Researcher: The target is the ribonuclease VapC: MNAVVDTNVLIDYLQGRDEAARELERYRVVEVSAVSAAELWAGATTEKRENVVESLLATCVVVPVDDVVAREAGWLRRTRRVRLPDAIVWATARVRGYLLVTRDEGFPADAPEVRHPYRLEP

The starting binder is a nanobody: QVQLQESGGGLVQAGGSLRLSCAASGNRSILYSMGWYRQAPGKEREFVAAITKHGRTGYADSVKGRFTISRDNAKNTVYLQMNSLKPEDTAVYYCASIPGAYWGQGTQVTVSS

Predicted structure:
């Protein structure tokens, strides 16, 4: 199966969290919204971090925000009261027909495609 | 812990080929994503190729079409087949887990004119 994986799980993976690595292993292909990719690059403030982001994304499918995704995201933002970046990532998963994998519990409880894979302990 | 050991480096003429191996051992020897990086003298380490546990690959633009990464999960080993080598491929090549939690000690590749 494939999934759209949100930024927070990808960051957990880049930080060496075993929980994130085990989650990514579930999917044959990890898909990443262009918004999530942009967030990873924005956090890559050193050349070492840029190399790590590059290597992760090289094995992912980065999904653009095209007209179909944008229209769905606008509808989700308006009707489900989510922030625009979340609406775009969620719309990407809905348009692709895949799970959205995220630690963000701010998504509506009645969204069956949203998967919360683990919780981080302090 | 995981230990990574590279092998297969050496001296080769431009246009030649080499195959690097990276053997993983330790408590959990198979990792989700593994890769090769390289560092030439006086330069920073750069990404070369990556492969997931499911066999999905990605390459730096500078090596696309010339290098092939593969893995044998049963042997806990990752390979880098390097063809059409150029002098600018001269570097120490490192096997690493992605996101870089584990690194090998490196193997020298020298491509002569």
């Amino acid at each position: 199966m494939n999934a759209v994986v949100d930024t927070n799980v990808l960051i957990d993976y880049l930080q060496g969290r075993d929980e994130a690595a085990r989650e990514l292993e579930r999917y044959r292909v990890v898909e990443v919204s262009a918004v999530s990719a942009a967030e990873l690059w924005a956090g890559a403030t050193t050349e070492k971090r840029e190399n790590v982001v590059e290597s992760l994304l090289a094995t992912c499918v980065v999904v653009p925000v095209d007209d179909v995704v944008a229209r769905e995201a606008g509808w989700l933002r308006r009707t489900r009261r989510v922030r625009l970046p979340d609406a775009i990532v969620w719309a990407t998963a809905r348009v692709r027909g895949y799970l959205l994998v995220t630690r963000d519990e701010g998504f509506p409880a009645d969204a069956p495609e949203v998967r919360h894979p683990y919780r981080l302990e302090p | 812990q995981v230990q990574l050991q590279e092998s297969g480096g050496g001296l080769v003429q431009a246009g030649g080929s080499l195959r690097l191996s990276c053997a993983a051992s330790g408590n959990r020897s198979i990792l989700y994503s593994m890769g090769w990086y390289r560092q030439a003298p006086g330069k920073e380490r750069e990404f070369v190729a990556a492969i997931t546990k499911h066999g999905r690959t990605g390459y730096a633009d500078s090596v696309k079409g010339r290098f092939t990464i593969s893995r044998d999960n049963a042997k806990n080993t990752v390979y880098l087949q390097m063809n059409s080598l150029k002098p600018e491929d001269t570097a120490v090549y490192y096997c690493a887990s992605i996101p870089g939690a584990y690194w090998g000690q490196g193997t020298q590749v020298t491509v002569s004119s």

Where does it sit?

Modeller: On a mostly helical surface spanning target Tyr13 to Val30 and Glu47 to Cys60. Numbering runs sequentially along each chain, without an antibody scheme. Structures and outcomes alike come from comparing computed predictions, not from measurement.

Researcher: Binder Thr52 in CDR2 touches target Thr59, while Ile98 in CDR3 meets Ser55 and hydrogen-bonds through its backbone to Tyr13. Are Thr52Ser and Ile98Thr likely to reinforce the interaction?

Modeller: No, they are predicted to undermine it badly. Both smaller residues only graze the target, suggesting lost packing. The starting design remains the template, the best so far, on which each step builds.

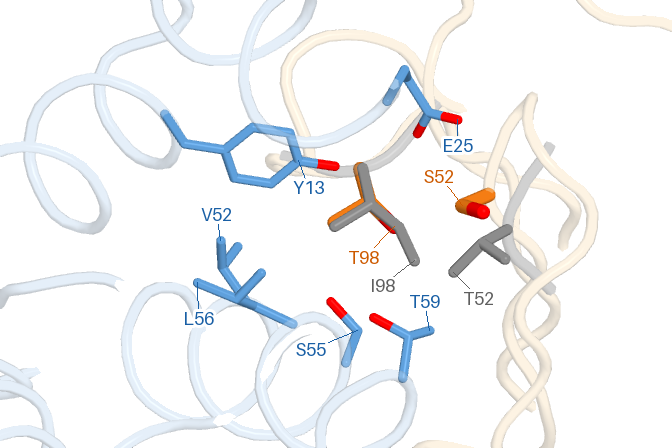
Ile98Thr and Thr52Ser, old side chains gray and new orange, with target Tyr13, Ser55 and Thr59 in blue. Only one of the repeated predictions is pictured each time, with dashes for its possible hydrogen bonds; the text follows the consensus of the predictions, so the two can differ.

Researcher: Binder Pro99 rests on target Tyr13 and Leu14. Should I expect Pro99Leu, with Thr52Met beside target Thr59, to change binding?

Modeller: Yes, expect it to worsen. Met52 adds target Tyr13 and Leu24, while Leu99 trades Tyr13 for Gly16. The pose shifts, perhaps to fit the bulk, and binder Lys53 loses its salt bridge to target Glu25.

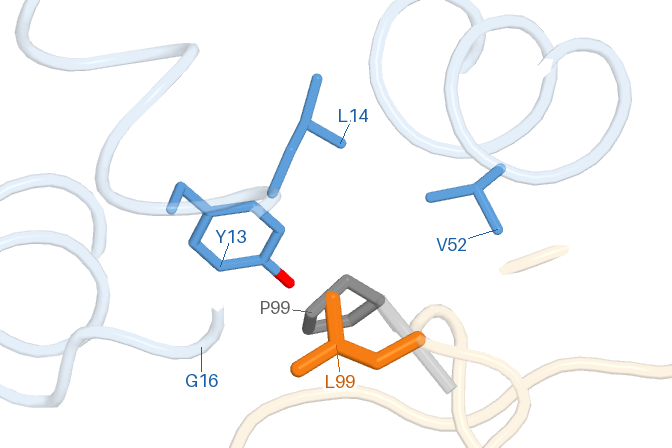
Pro99Leu with target Tyr13, Leu14 and Gly16.

Researcher: Categorise Thr52His with Ile98Ser, at the contacts with target Thr59, Tyr13 and Ser55.

Modeller: Strongly affinity-reducing, by prediction. No reliable pose emerges, so contacts cannot explain it.

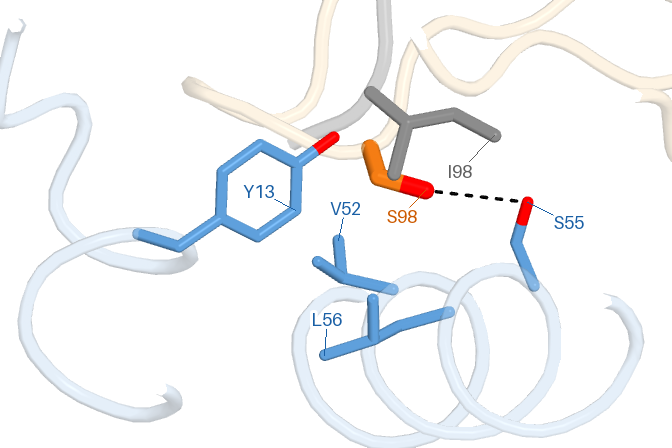
Ile98Ser with target Tyr13 and Ser55.

Researcher: Binder Ile51 grazes target Thr59; His54 touches target Arg28 and hydrogen-bonds to the Glu25 and Tyr27 backbones. Do Ile51Phe and His54Phe affect binding?

Modeller: They seem to: predicted binding weakens greatly. The placement is uncertain, but phenylalanine cannot make histidine's side-chain hydrogen bonds, which may contribute.

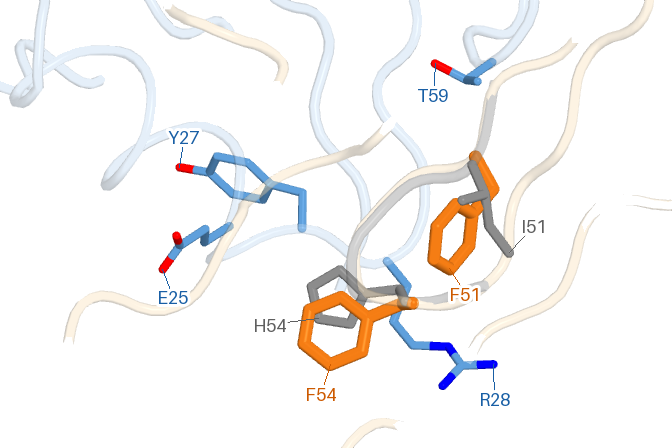
His54Phe and Ile51Phe, overlaid on the earlier pose, with target Glu25, Tyr27 and Thr59.

Researcher: Up, down or flat for Ile98Phe with Pro99Trp, over target Tyr13, Leu14 and Ser55?

Modeller: Predicted binding goes down. Phe98 meets target Val52, Ser55 and Leu56, and Trp99 reaches Gly16 and Arg17. Losing the Tyr13 hydrogen bond and Leu14 contact may outweigh those gains.

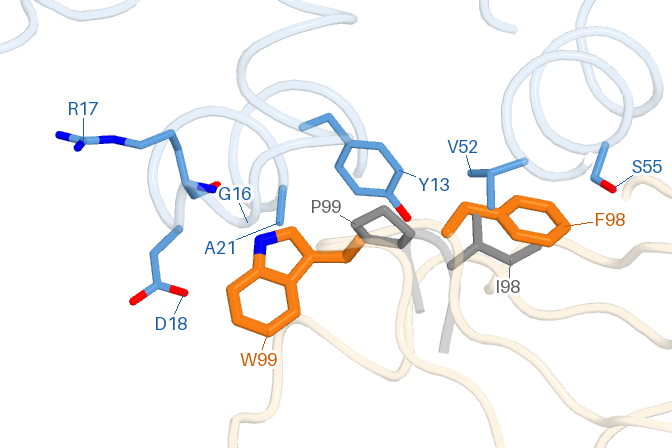
Pro99Trp and Ile98Phe with target Tyr13, Arg17 and Val52.

Researcher: Binder Lys53 pairs with target Glu25. Is Lys53Arg, with Ile98Ser beside target Tyr13 and Ser55, likely to reinforce binding?

Modeller: No, the prediction is weaker. Arginine keeps the salt bridge, so I suspect the small, polar serine. It still touches target Tyr13, but binder Tyr37 loses its hydrogen bond to Ser55, and Pro99 leaves Leu14.

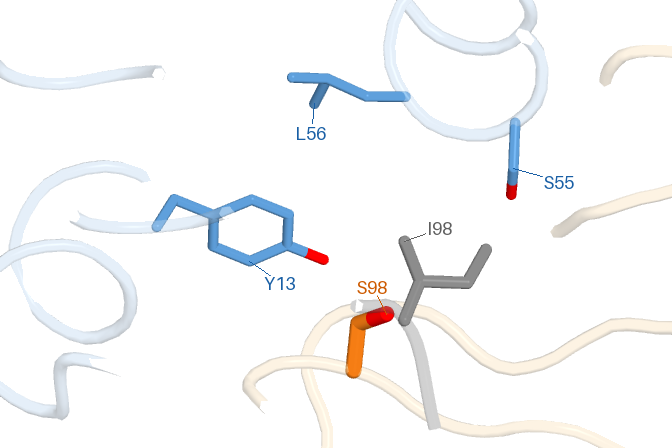
Ile98Ser with target Tyr13, Ser55 and Leu56.

Researcher: Binder Tyr32 in CDR1 lies against target Tyr13, Leu24 and Glu25; Arg56 touches Val29 and bonds to the Thr59 backbone. Would Tyr32Gln and Arg56Lys leave binding intact?

Modeller: No, modelled binding worsens. Gln32 keeps only target Glu25, and Lys56 merely touches Thr59. The missing ring and hydrogen bond could both matter.

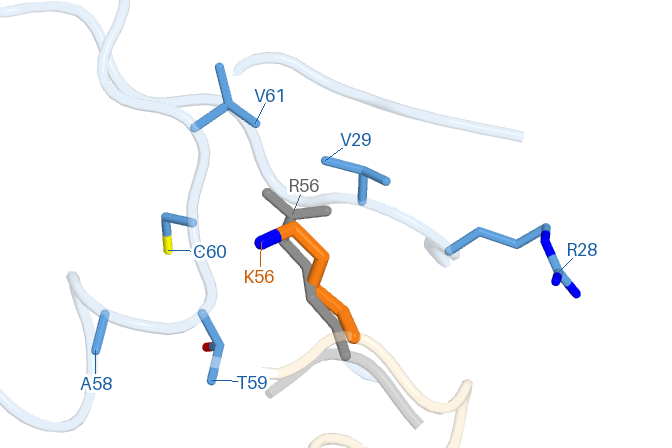
Arg56Lys with target Val29 and Thr59.

Researcher: Categorise Ile51Val with Arg56Trp, both replacing neighbours of target Thr59.

Modeller: Sharply affinity-reducing, as computed. Val51 still grazes that threonine, and Trp56 keeps arginine's contacts while adding target Val61, so the contacts leave this unexplained.

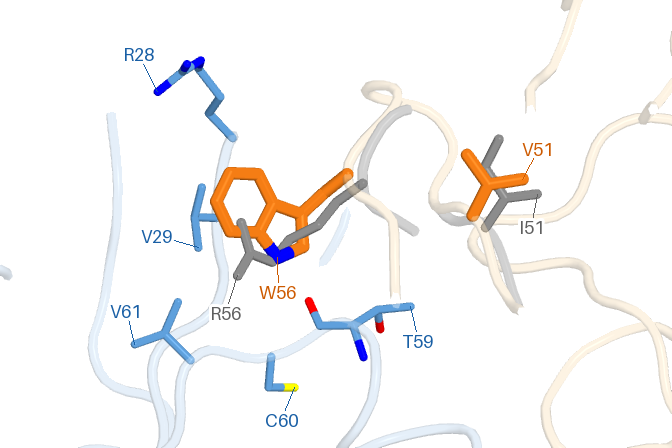
Arg56Trp and Ile51Val with target Val29, Thr59 and Val61.

Researcher: Tell me whether Tyr32Trp, at target Tyr13, Leu24 and Glu25, and Arg56Asn, at Val29 and Thr59, affect binding.

Modeller: Predicted binding improves, and this becomes the template. Trp32 keeps tyrosine's partners and adds target Val30 and Leu56, while Asn56 bonds to the target's Arg28 backbone. The backbone bond to Tyr13 passes from binder Ile98 to Ser33. The larger ring plausibly fills a hydrophobic patch, though either mutation could be responsible.

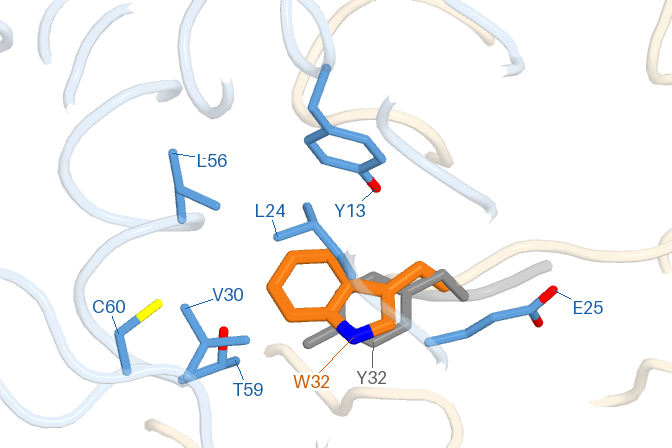
Tyr32Trp with target Tyr13, Leu24, Val30 and Leu56.

Researcher: Binder Arg28 has no stable partner, and Ser33 makes that bond to Tyr13. Up, down or flat for Arg28Met with Ser33Asn?

Modeller: Flat in the prediction, so the template stays. Asn33 adds a hydrogen bond to target Thr59 and keeps the backbone bond, but small losses elsewhere may offset the gain.

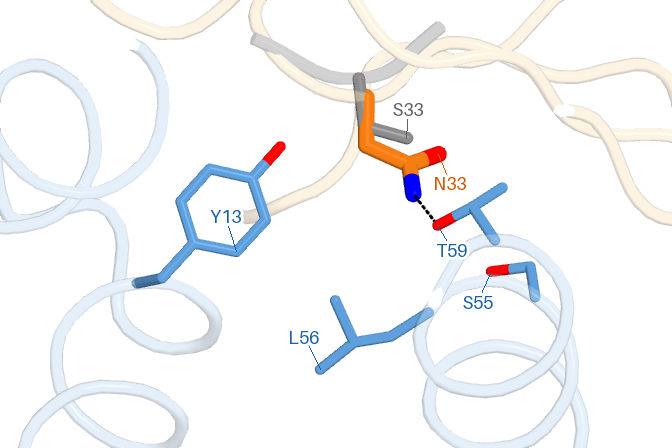
Ser33Asn with target Tyr13 and Thr59.

Researcher: Binder Pro99 now touches target Tyr13, Leu14, Val52, Ser55 and Leu56. Is Pro99Asp, with Thr52Leu beside Thr59, likely to reinforce binding?

Modeller: No, it is predicted to undermine it severely, leaving no trustworthy pose. Burying a charge in that largely nonpolar patch is probably costly.

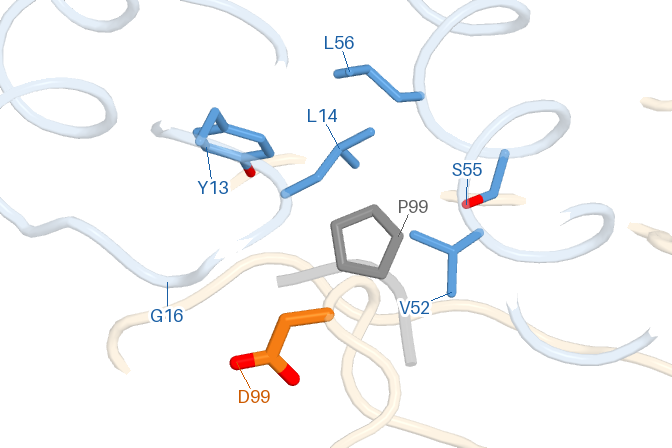
Pro99Asp with target Tyr13, Leu14 and Val52.

Researcher: Binder Ile98 now lies on target Tyr13 and Leu14. Should Ile98Pro, with Thr52Asp beside Thr59, change binding?

Modeller: Expect a large change for the worse. Pro98 keeps only target Tyr13, and Asp52 still meets Thr59. A carboxylate may be poorly accommodated there, but this step cannot separate the two.

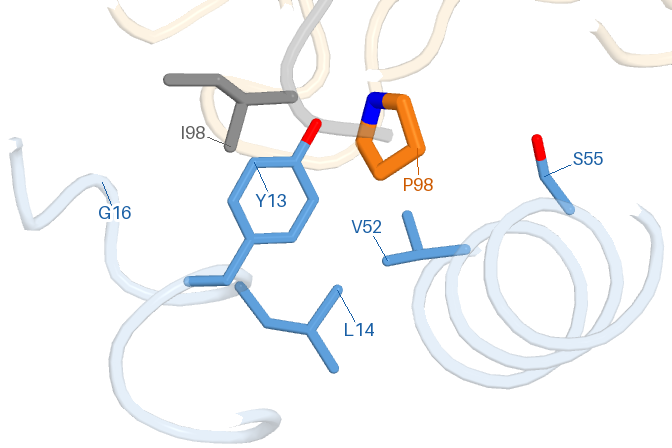
Ile98Pro with target Tyr13 and Leu14.

Researcher: Binder Ile30 has no lasting contact, and Ala50 skims target Ser55 and Thr59. Categorise Ile30Asn with Ala50Thr.

Modeller: Predicted to be strongly affinity-reducing. Thr50 settles against target Thr59, while binder Pro99 loses Ser55 and Leu56. The added bulk might wedge the surfaces apart.

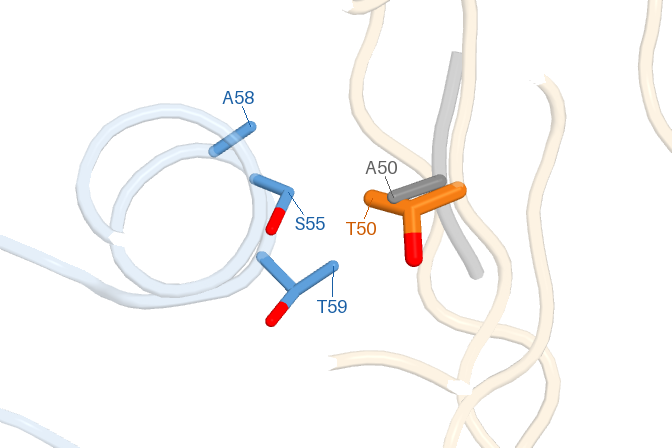
Ala50Thr with target Ser55, Ala58 and Thr59.

Researcher: Binder Ala101 lacks a regular partner. Does Ala101Leu, with Ile98Val over target Tyr13 and Leu14, affect binding?

Modeller: It seems to: modelled binding improves, and both enter the template. Val98 keeps both contacts, Leu101 reaches target Gln15, and binder Ile30 meets Asp18. The wider footprint may explain it.

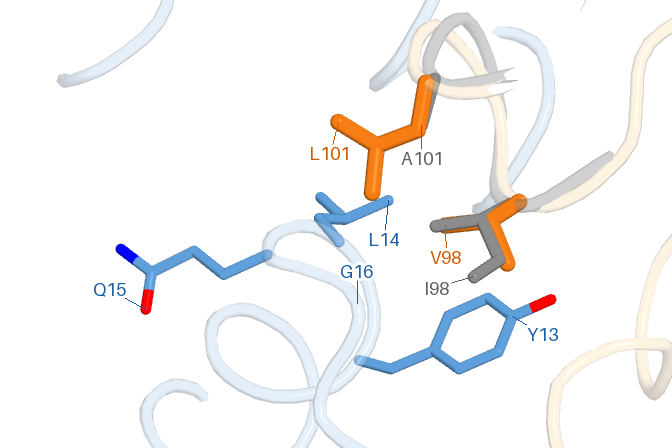
Ile98Val and Ala101Leu with target Tyr13, Leu14 and Gln15.

Researcher: Binder Ser29 hydrogen-bonds to target Asp18, and Val98 covers Tyr13 and Leu14. Up, down or flat for Ser29Tyr with Val98Pro?

Modeller: Up, by prediction, and both are carried forward. Tyr29 lies against target Asp18 and Arg22, Pro98 keeps Tyr13, and binder Ile30 gains a backbone bond to Tyr13. CDR1 may be seated better. Proline evidently can fit at 98, which casts suspicion on Thr52Asp earlier, although the template differed.

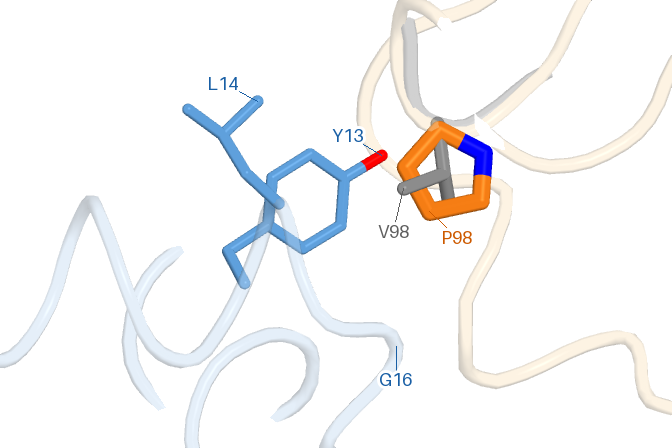
Val98Pro with target Tyr13, Leu14 and Gly16.

Researcher: Binder Ser97 brushes target Tyr13. Is Ser97His, with Thr52Gly at the Thr59 contact, likely to reinforce binding?

Modeller: No, predicted binding falls steeply, with no dependable pose. Glycine might loosen CDR2, or histidine might crowd CDR3.

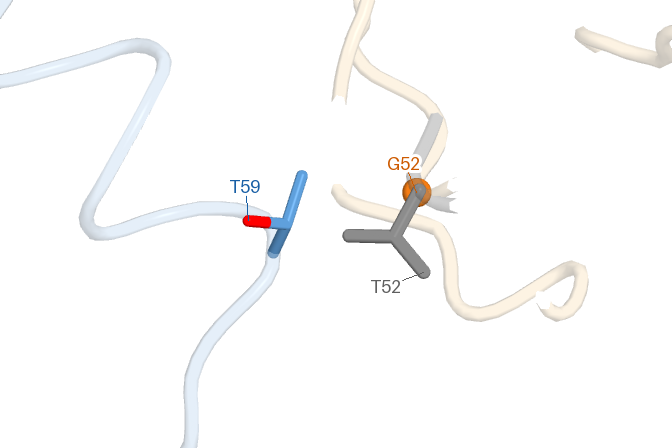
Thr52Gly with target Thr59.

Researcher: Binder Ser33 and Pro99 both meet target Tyr13, the proline also Leu14, Val52 and Ser55. Would Ser33Asp and Pro99Ser leave binding intact?

Modeller: No, expect it to be much worse. Asp33 adds a hydrogen bond to target Tyr13, but Ser99 retains only that tyrosine. The bond probably cannot repay the lost packing.

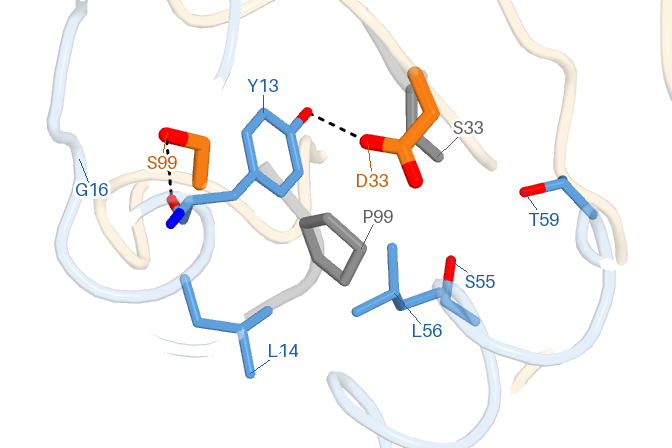
Pro99Ser and Ser33Asp, the old binder overlaid on the new pose, with target Tyr13, Leu14 and Ser55.

Researcher: Categorise His54Leu, at the bonds to the target's Glu25 and Tyr27 backbones, with Pro99Tyr in that same Tyr13 patch.

Modeller: Strongly affinity-reducing, as modelled. Leu54 loses both bonds, and Tyr99 leaves target Leu14, Val52 and Ser55 for Gly16, Asp18 and Ala21. It appears to displace binder Ile30, which loses its contacts.

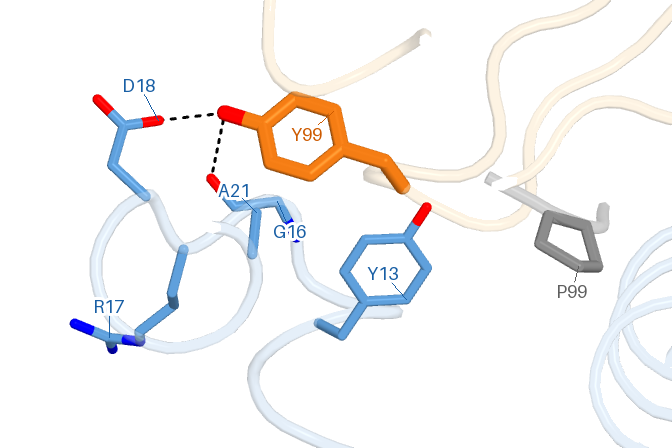
Pro99Tyr, the old binder overlaid on the new pose, with target Tyr13, Gly16 and Asp18.

Researcher: Which design is best overall?

Modeller: The one carrying Ser29Tyr, Tyr32Trp, Arg56Asn, Ile98Pro and Ala101Leu. Its interface is confidently modelled, and its predicted binding is far better than at the start: QVQLQESGGGLVQAGGSLRLSCAASGNRYILWSMGWYRQAPGKEREFVAAITKHGNTGYADSVKGRFTISRDNAKNTVYLQMNSLKPEDTAVYYCASPPGLYWGQGTQVTVSS

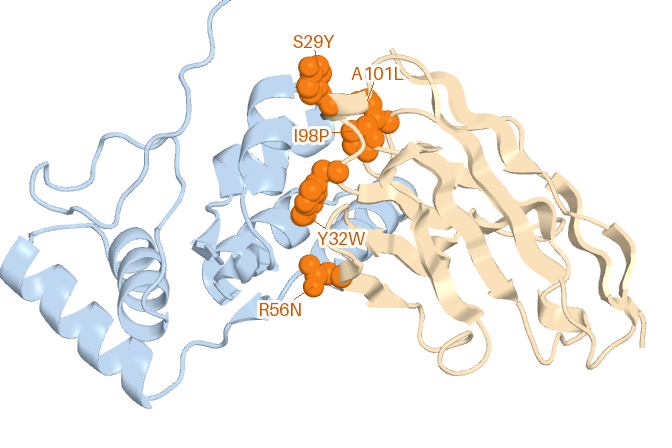
The final complex, target pale blue and binder pale orange, with side chains changed from the start as orange spheres.

Researcher: What does this target want from a binder?

Modeller: The predictions favor surrounding target Tyr13 with a large aromatic at binder position 32, compact nonpolar residues at 98 and 99, and backbone hydrogen bonds from 30 and 33. Valine or proline suits 98, while 99 is best left as proline. Binder Tyr29 and Leu101 extend the edges. In CDR2, they favor Thr52 against target Thr59, a positive charge at 53 for target Glu25, and His54 and Asn56 bonding to target backbone. The binder's framework Tyr37, Arg45 and Phe47 hold the helix around target Asn51 and Ser55.

They disfavor replacing binder Thr52 or Pro99, putting serine or threonine at 98, and making 54 hydrophobic. Extra contacts alone do not ensure a gain. Since every mutation came paired with another, these preferences for single positions remain inferences.